The binder covers a surface of a bacterial head-tail adaptor protein that is made mostly of β-strands and bordered by loops. Exposed phenylalanines and valines lie there among acidic side chains and arginines.

Target sequence: MSIKLNHFIELFRVEQETDPDGFPVERDVFLASVRAYREDRYGSETWKNRSLFSTATTLFRIRRVPGITLDTRCVVVTEDGRHNILSVEDIRRKGLYWEILAERVDTEGVVKDG

Starting antibody Fv: VH: QVQLQQSGAELVKPGASVKLSCKASGYTFTDFTLYWVKQRPGQGLEWIGEIETNSGYTNFNEKFKSKATLTVDKSSSTAYMQLSSLTSEDSAVYYCTRKFFLAYWGQGTLVTVSA VL: DIQMTQSPASLSVSVGETVTITCRASENINNQLAWYQQKQGKSPQLLVYAADALADGVPSRFSGSGSGTQYSLKINSLQSEDFGSYYCQHRKSSSLTFGGGTKLEIK

The predicted pose of the binder on its target:
Amino acid sequence: MSIKLNHFIELFRVEQETDPDGFPVERDVFLASVRAYREDRYGSETWKNRSLFSTATTLFRIRRVPGITLDTRCVVVTEDGRHNILSVEDIRRKGLYWEILAERVDTEGVVKDG
Amino acid sequence: QVQLQQSGAELVKPGASVKLSCKASGYTFTDFTLYWVKQRPGQGLEWIGEIETNSGYTNFNEKFKSKATLTVDKSSSTAYMQLSSLTSEDSAVYYCTRKFFLAYWGQGTLVTVSA
Amino acid sequence: DIQMTQSPASLSVSVGETVTITCRASENINNQLAWYQQKQGKSPQLLVYAADALADGVPSRFSGSGSGTQYSLKINSLQSEDFGSYYCQHRKSSSLTFGGGTKLEIK
Repeated sequence: MSIKLNHFIELFRVEQETDPDGFPVERDVFLASVRAYREDRYGSETWKNRSLFSTATTLFRIRRVPGITLDTRCVVVTEDGRHNILSVEDIRRKGLYWEILAERVDTEGVVKDG
Repeated sequence: QVQLQQSGAELVKPGASVKLSCKASGYTFTDFTLYWVKQRPGQGLEWIGEIETNSGYTNFNEKFKSKATLTVDKSSSTAYMQLSSLTSEDSAVYYCTRKFFLAYWGQGTLVTVSA
Repeated sequence: DIQMTQSPASLSVSVGETVTITCRASENINNQLAWYQQKQGKSPQLLVYAADALADGVPSRFSGSGSGTQYSLKINSLQSEDFGSYYCQHRKSSSLTFGGGTKLEIK
């Protein structure tokens, strides 16, 4: 089954840094820009009722990117906003594609539906 | 519509400082890093630095570390760049641009350093 | 830091010709390269990103290609609105670098 990779996304890892005054600050470390399949989960009232298990708002699927590691410390940035990665799975354990479940967020840390 | 509106042209004297602004609209300001780019007349584009609008983290081209200071005001969705100890080498157009593949650019601010 | 060497610095061509501009990186940049067009007096505009992806609204006569350290922008059947300057750009986690630019002029 071919995967339609008709969106573009940027991938970052969030790292903890120390500013010159010794206080912690977060830094977005760029990993890659890639094509992706994207599926938004609008109408997620069912998912919110089931969200005792998941808060995902968006699914991405990408070809595996050699030399990088994706995990929950990472974020996906699209033209419309920032998404926290909730999980990354190897599709069918074949090592070719990653499936990313992500949660849209805003400046106040609240999940943003959009 | 994503828009980056930059402050107006500046005419300044050598040795002075100037503070340029870049007001963002049409998107969630803290979702995207802003970049600053210099272009001298008839010359190419040169990256000055970047600021992560949520955290305030800055990263600079080494050439500009002592020249430029970047800040943001989240409440007004505005980024600022202060240029210090101006010389004629600082006469240029300065652009702000947004991270997602640098697809969105401000209109530029002309800074002219003249005695 | 990664250096981007763009060539040619300028090019004088006629409408209808095919143009190729190249950008060489000092190390492998894994297709993390973009191309911008800047018309006289205007802000740069994104043409291509991720080496070969056309930005929305960019005519199909533009194409990007390359891998590793060598990348190209090709303009087929040049139009009068295509004259201006072109820049390649690479971003790494700690730096962002533009090529020196290519000025495309009417012959």

Binder residues are marked HC (heavy chain) or LC (light chain), and unmarked residues belong to the target. Numbering runs sequentially along each chain. All structures and outcomes here are predicted by computation, and none has been measured.

## Round 1

HC Glu52Gln/Phe101Tyr ranks level with the starting design, which stays in place. In CDR-H2, glutamine removes a negative charge beside Asp28 and keeps the hydrogen bond to that residue's backbone. In CDR-H3, tyrosine still rests against Phe8 and Ser33, with a hydrogen bond to the Ile9 backbone replacing one to Glu10. HC Arg98 gains a salt bridge to Glu79, while packing on Glu17 and Glu10 is lost elsewhere, so the changes may cancel.

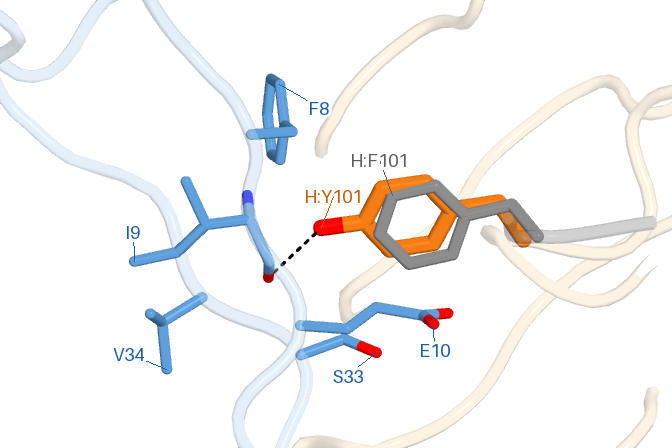
HC Phe101Tyr, with the old side chain in gray, the new in orange, and target residues including Phe8, Ile9, Glu10 and Ser33 in blue. Dashes in these pictures mark polar contacts in a single prediction; the description keeps to bonds found in a majority of the models.

## Round 2

HC Glu52Gln/Ala103Leu ranks better and becomes the best design so far. Glutamine again removes the like charge near Asp28. In CDR-H3, leucine reaches Glu79, whereas the shorter alanine had no steady contact. Both changes could plausibly help, but neither is tested alone.

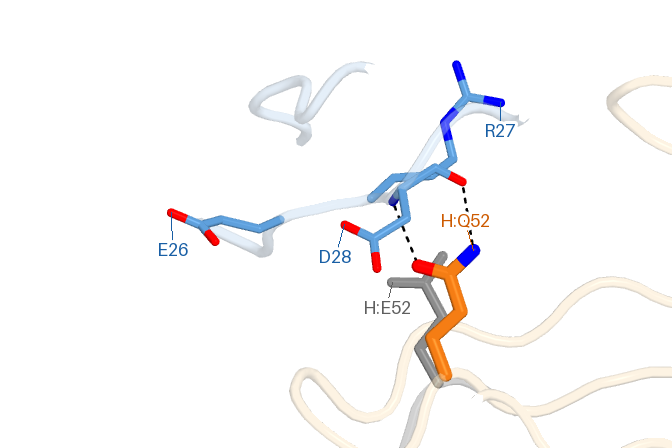
HC Glu52Gln beside Glu26, Arg27 and Asp28.

## Round 3

HC Tyr57Met/Phe100Asn with LC Gln32Tyr is a large predicted loss and is dropped. No reliable complex emerges, so only the old contacts can be read. HC Tyr57 lay against Val25 and Arg27, and LC Gln32 bonded to the Ser33 backbone. HC Phe100 spanned Phe8 to Glu10 and Val77 to Glu79, a partly hydrophobic patch that a small polar asparagine would probably cover poorly.

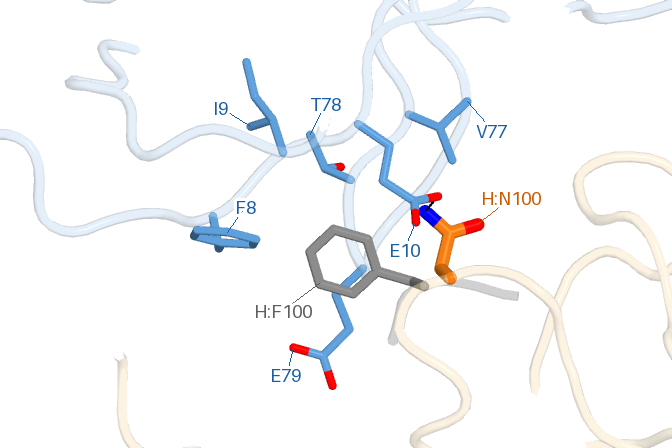
HC Phe100Asn with Phe8 to Glu10 and Val77 to Glu79.

## Round 4

HC Thr30Pro/Asp31Pro with LC Ser93Pro scores below the best design so far. In CDR-H1, HC Pro30 settles against Thr107, but HC Pro31 gives up aspartate's salt bridge to Arg104 and its packing on Gly81 and Arg82. A salt bridge from HC Lys99 to Glu10 also disappears. LC Pro93 only grazes the target, as serine did, so the lost charge pairs seem the likelier cause.

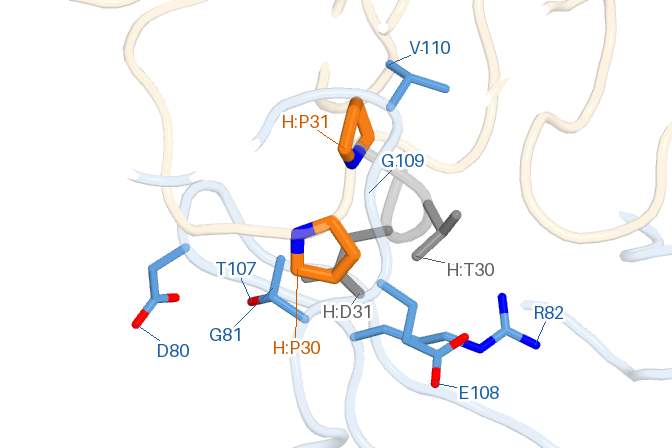
HC Thr30Pro/Asp31Pro near Gly81, Arg82 and Thr107.

## Round 5

HC Phe101Tyr with LC Arg91His is predicted to be helpful, and both mutations are kept. The tyrosine stays on Phe8 but lacks the earlier contacts with Ser33 and Glu10. In CDR-L3, histidine only brushes Phe8, Phe30 and Ser33, where arginine packed against Phe30. HC Asn54 gains a hydrogen bond to Asp28, but otherwise the contacts do little to explain the gain.

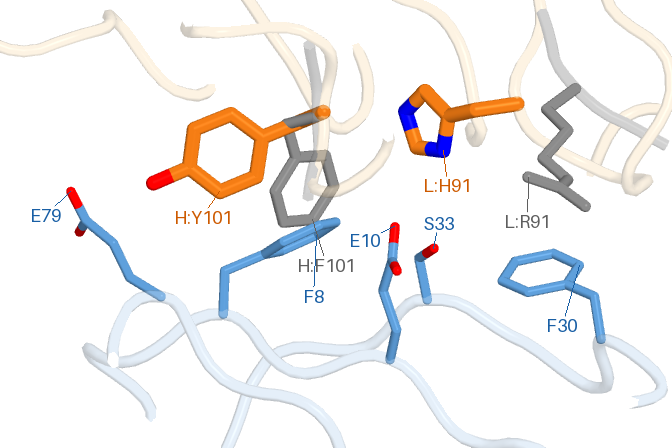
HC Phe101Tyr and LC Arg91His among Phe8, Glu10, Phe30 and Ser33.

## Round 6

With LC Tyr49Lys/Lys92Leu, the design is predicted to bind more tightly and is carried forward. The framework lysine lies against Phe8 as tyrosine did, and the CDR-L3 leucine skims Phe30 as lysine did. A nonpolar side chain may suit Phe30 better, though the unchanged contacts leave the reason open.

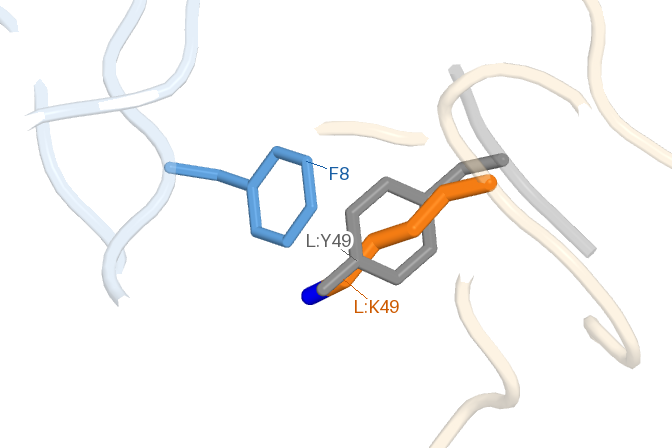
LC Tyr49Lys next to Phe8.

## Round 7

HC Ser55Ala with LC Ser93Leu/Ser94Ala ranks worse and is set aside. HC Ala55 still touches Glu26 but has no hydroxyl to bond to its backbone. Both CDR-L3 positions lose their faint contact with Phe30, and LC Gln32 no longer packs against Ser33. The missing hydrogen bond may be part of the cost.

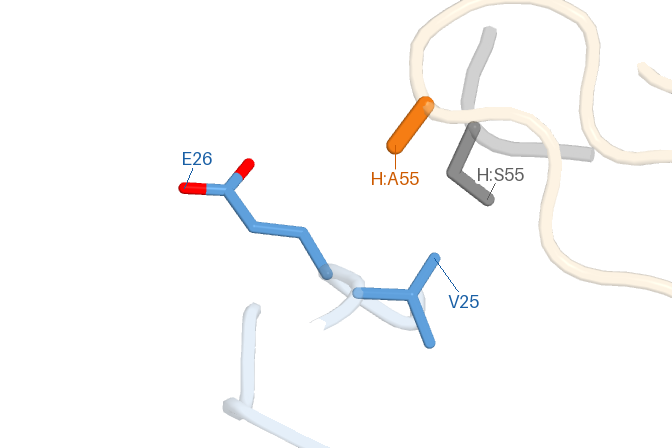
HC Ser55Ala beside Val25 and Glu26.

## Round 8

HC Gln52Asn with LC Gln32Ser scores far below the best design so far. HC Asn52 still bonds to Asp28, but glutamine's backbone bond and packing are gone, as is the bond from HC Asn54. LC Ser32 loses the Ser33 backbone and only just reaches Phe30, against which LC His91 now packs. Both new side chains are shorter, which suggests that reach to the target's backbone matters.

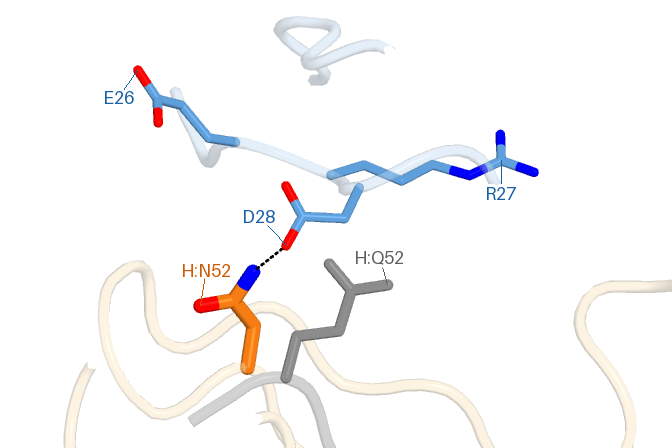
HC Gln52Asn near Glu26, Arg27 and Asp28.

## Round 9

HC Tyr57Asn/Tyr104Ala is predicted to be very harmful and is discarded. Asparagine trades tyrosine's packing and hydrogen bond with Arg27 for a bond to the Glu26 backbone, while HC Ser55 stops packing there. Alanine removes the CDR-H3 tyrosine's hydrogen bond to Glu79. Either tyrosine, or both, could account for the drop.

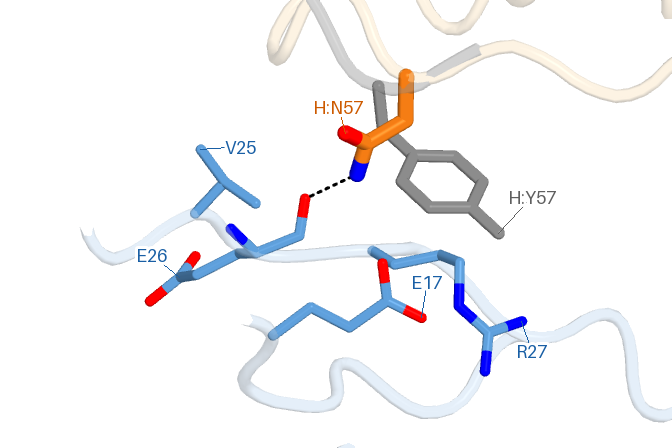
HC Tyr57Asn with Glu17, Val25, Glu26 and Arg27.

## Round 10

HC Phe32Leu with LC Gln32Asn ranks far worse. The CDR-H1 ring covered Val77, Thr78, Glu79 and Gly81, whereas leucine merely skims the first three. Asparagine, one methylene shorter than glutamine, loses the bond to the Ser33 backbone. HC Phe100 also slips off Val77 and HC Asn54 loses its bond to Asp28, suggesting a wider loosening. Neither mutation is kept.

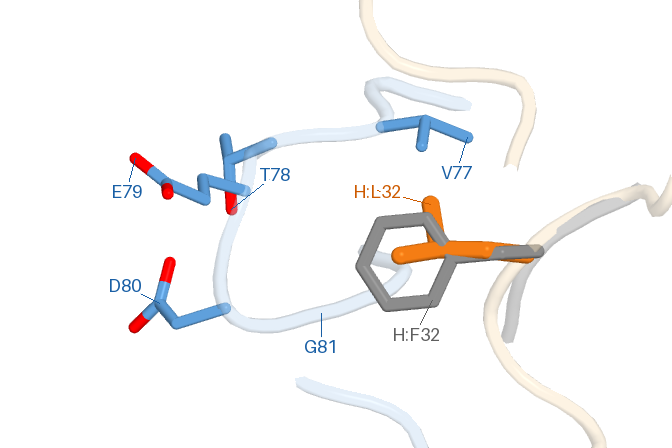
HC Phe32Leu alongside the stretch from Val77 to Gly81.

## Round 11

The variant HC Phe32Ser/Tyr57Lys/Tyr101Leu is predicted to bind far more weakly and goes no further. Its placement on the target is uncertain. The old rings covered Val77 to Glu79 and Gly81, then Arg27, then Phe8 and Ser33, respectively. Removing them together probably costs too much packing, and lysine would also put a positive charge near Arg27.

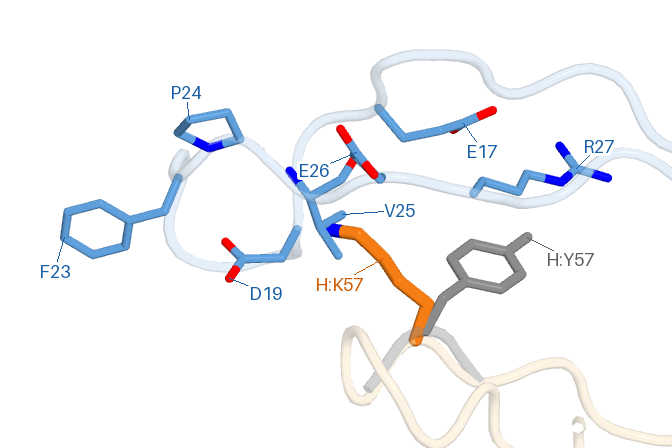
HC Tyr57Lys, laid onto the earlier design's pose, near Glu17, Val25 and Arg27.

## Round 12

HC Lys99Ser with LC Gln32Tyr/Lys49Tyr is a predicted gain and becomes the best design so far. LC Tyr32 keeps the Ser33 contacts and adds packing against Phe30, a plausible benefit of a ring tipped with a hydroxyl. The restored LC Tyr49 stays on Phe8. HC Ser99 gives up lysine's contacts with Glu10, Phe12 and Phe30, and contacts with Thr78 and Asp28 lapse elsewhere. LC Gln32Tyr also appeared in round 3, which points to the HC mutations as the likelier trouble there.

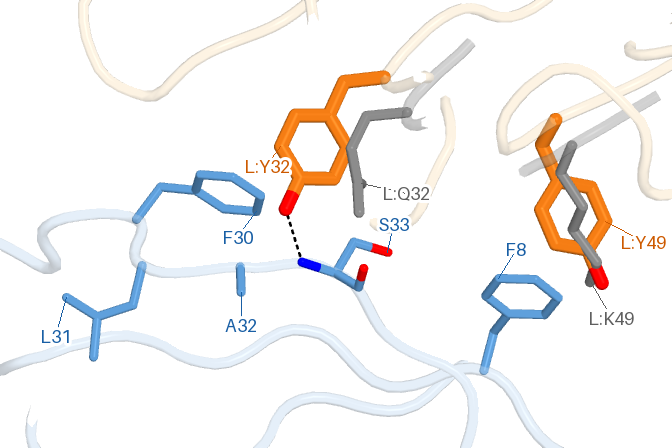
LC Gln32Tyr/Lys49Tyr with Phe8, Phe30 and Ser33.

## Round 13

HC Asp31Asn/Phe100Gly scores far below the best design so far, and no dependable binding mode is found. Asparagine lacks the charge that paired with Arg104, and glycine leaves no side chain to fill the space between Phe8 and Val77. The result echoes round 3, though again the loss of HC Phe100 is not isolated.

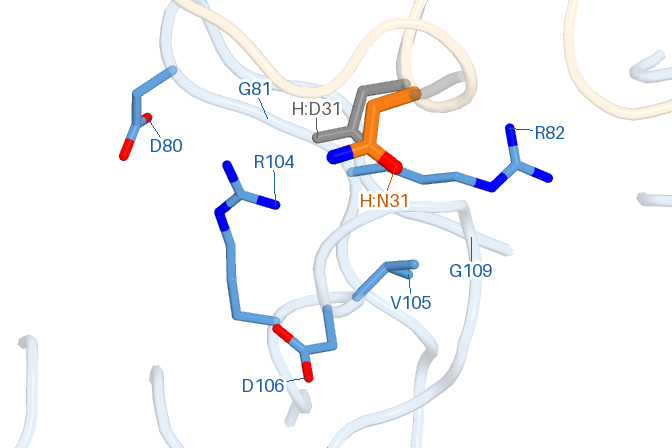
HC Asp31Asn, laid onto the earlier design's pose, near Gly81, Arg82 and Arg104.

## Round 14

HC Asp31Tyr with LC Tyr49Ile is a predicted loss and is not kept. Tyrosine stays against Gly81 and Arg82 and adds packing and a backbone bond at Val105. It forfeits the Arg104 salt bridge and the bond to the Arg82 backbone. Since isoleucine still meets Phe8, a reasonable inference is that the extra surface does not make up for aspartate's polar contacts.

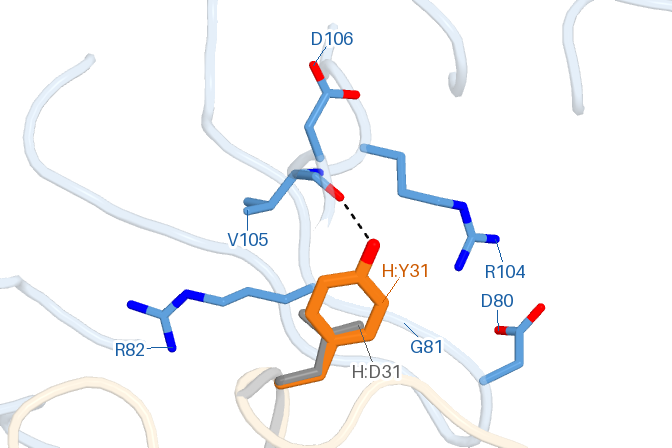
HC Asp31Tyr among Gly81, Arg82, Arg104 and Val105.

## Round 15

HC Arg98Tyr/Phe100Asp with LC Tyr32Gln ranks far worse and is dropped. The antibody sits differently on the target. HC Asp100 contacts Leu5, Arg63 and Tyr97, LC Gln32 moves to Arg63 and Leu96, and HC Tyr98 loses arginine's bond to the Glu79 backbone. An acid probably fits badly in the phenylalanine's old site, which is flanked by Glu10 and Glu79.

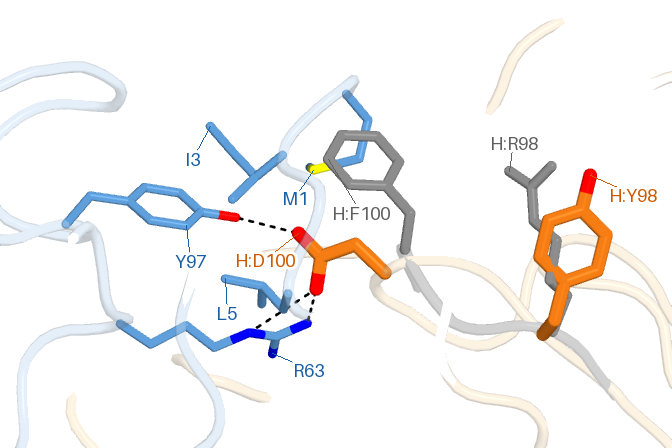
HC Arg98Tyr/Phe100Asp, with the old binder laid onto the new pose, near Leu5, Arg63 and Tyr97.

## Round 16

HC Tyr101Arg with LC Tyr49Trp is predicted to be harmless but no improvement, so the best design so far stands. Both new side chains remain against Phe8. The HC Tyr101 bond to Ser33 goes, as do the Glu79 contacts of HC Phe32 and HC Arg98. The two mutated positions appear to accept varied large side chains.

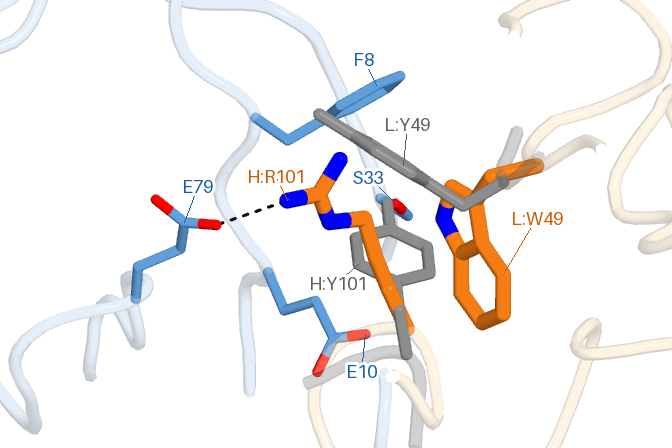
HC Tyr101Arg and LC Tyr49Trp with Phe8, Glu10, Ser33 and Glu79.

## The final design

The overall best comes from round 12. It ranks far better than the start and has a confidently predicted interface. It carries HC Glu52Gln/Lys99Ser/Phe101Tyr/Ala103Leu and LC Gln32Tyr/Arg91His/Lys92Leu.

Final sequence: VH: QVQLQQSGAELVKPGASVKLSCKASGYTFTDFTLYWVKQRPGQGLEWIGEIQTNSGYTNFNEKFKSKATLTVDKSSSTAYMQLSSLTSEDSAVYYCTRSFYLLYWGQGTLVTVSA VL: DIQMTQSPASLSVSVGETVTITCRASENINNYLAWYQQKQGKSPQLLVYAADALADGVPSRFSGSGSGTQYSLKINSLQSEDFGSYYCQHHLSSSLTFGGGTKLEIK

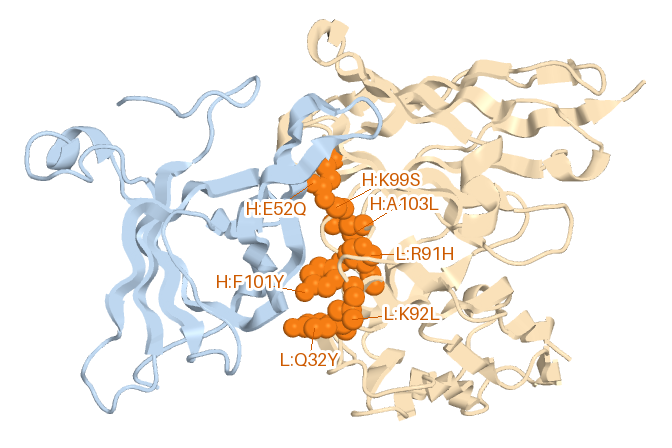
The whole final complex, with the target in pale blue, the binder in pale orange, and side chains that differ from the start as orange spheres.

## What the target wants

Every round combines mutations, so preferences at single positions are inferences. The predictions favor an aromatic core, with HC Phe100 between Phe8 and Val77 and HC Phe32 along Val77 to Gly81. Around it, they favor an acid at HC 31 for Arg104, tyrosine at HC 57 for Arg27, and HC Leu103 and HC Tyr104 at Glu79.

They also favor polar side chains that reach the target's backbone: HC Gln52 to Asp28, HC Ser55 to Glu26, and LC Tyr32 to Ser33, with its ring against Phe30. HC 101 and LC 49 look more permissive, and HC 99 can be small. The changes to avoid are replacing the core rings with small or polar residues, removing the charge at HC 31, and going shorter than glutamine at HC 52 or LC 32.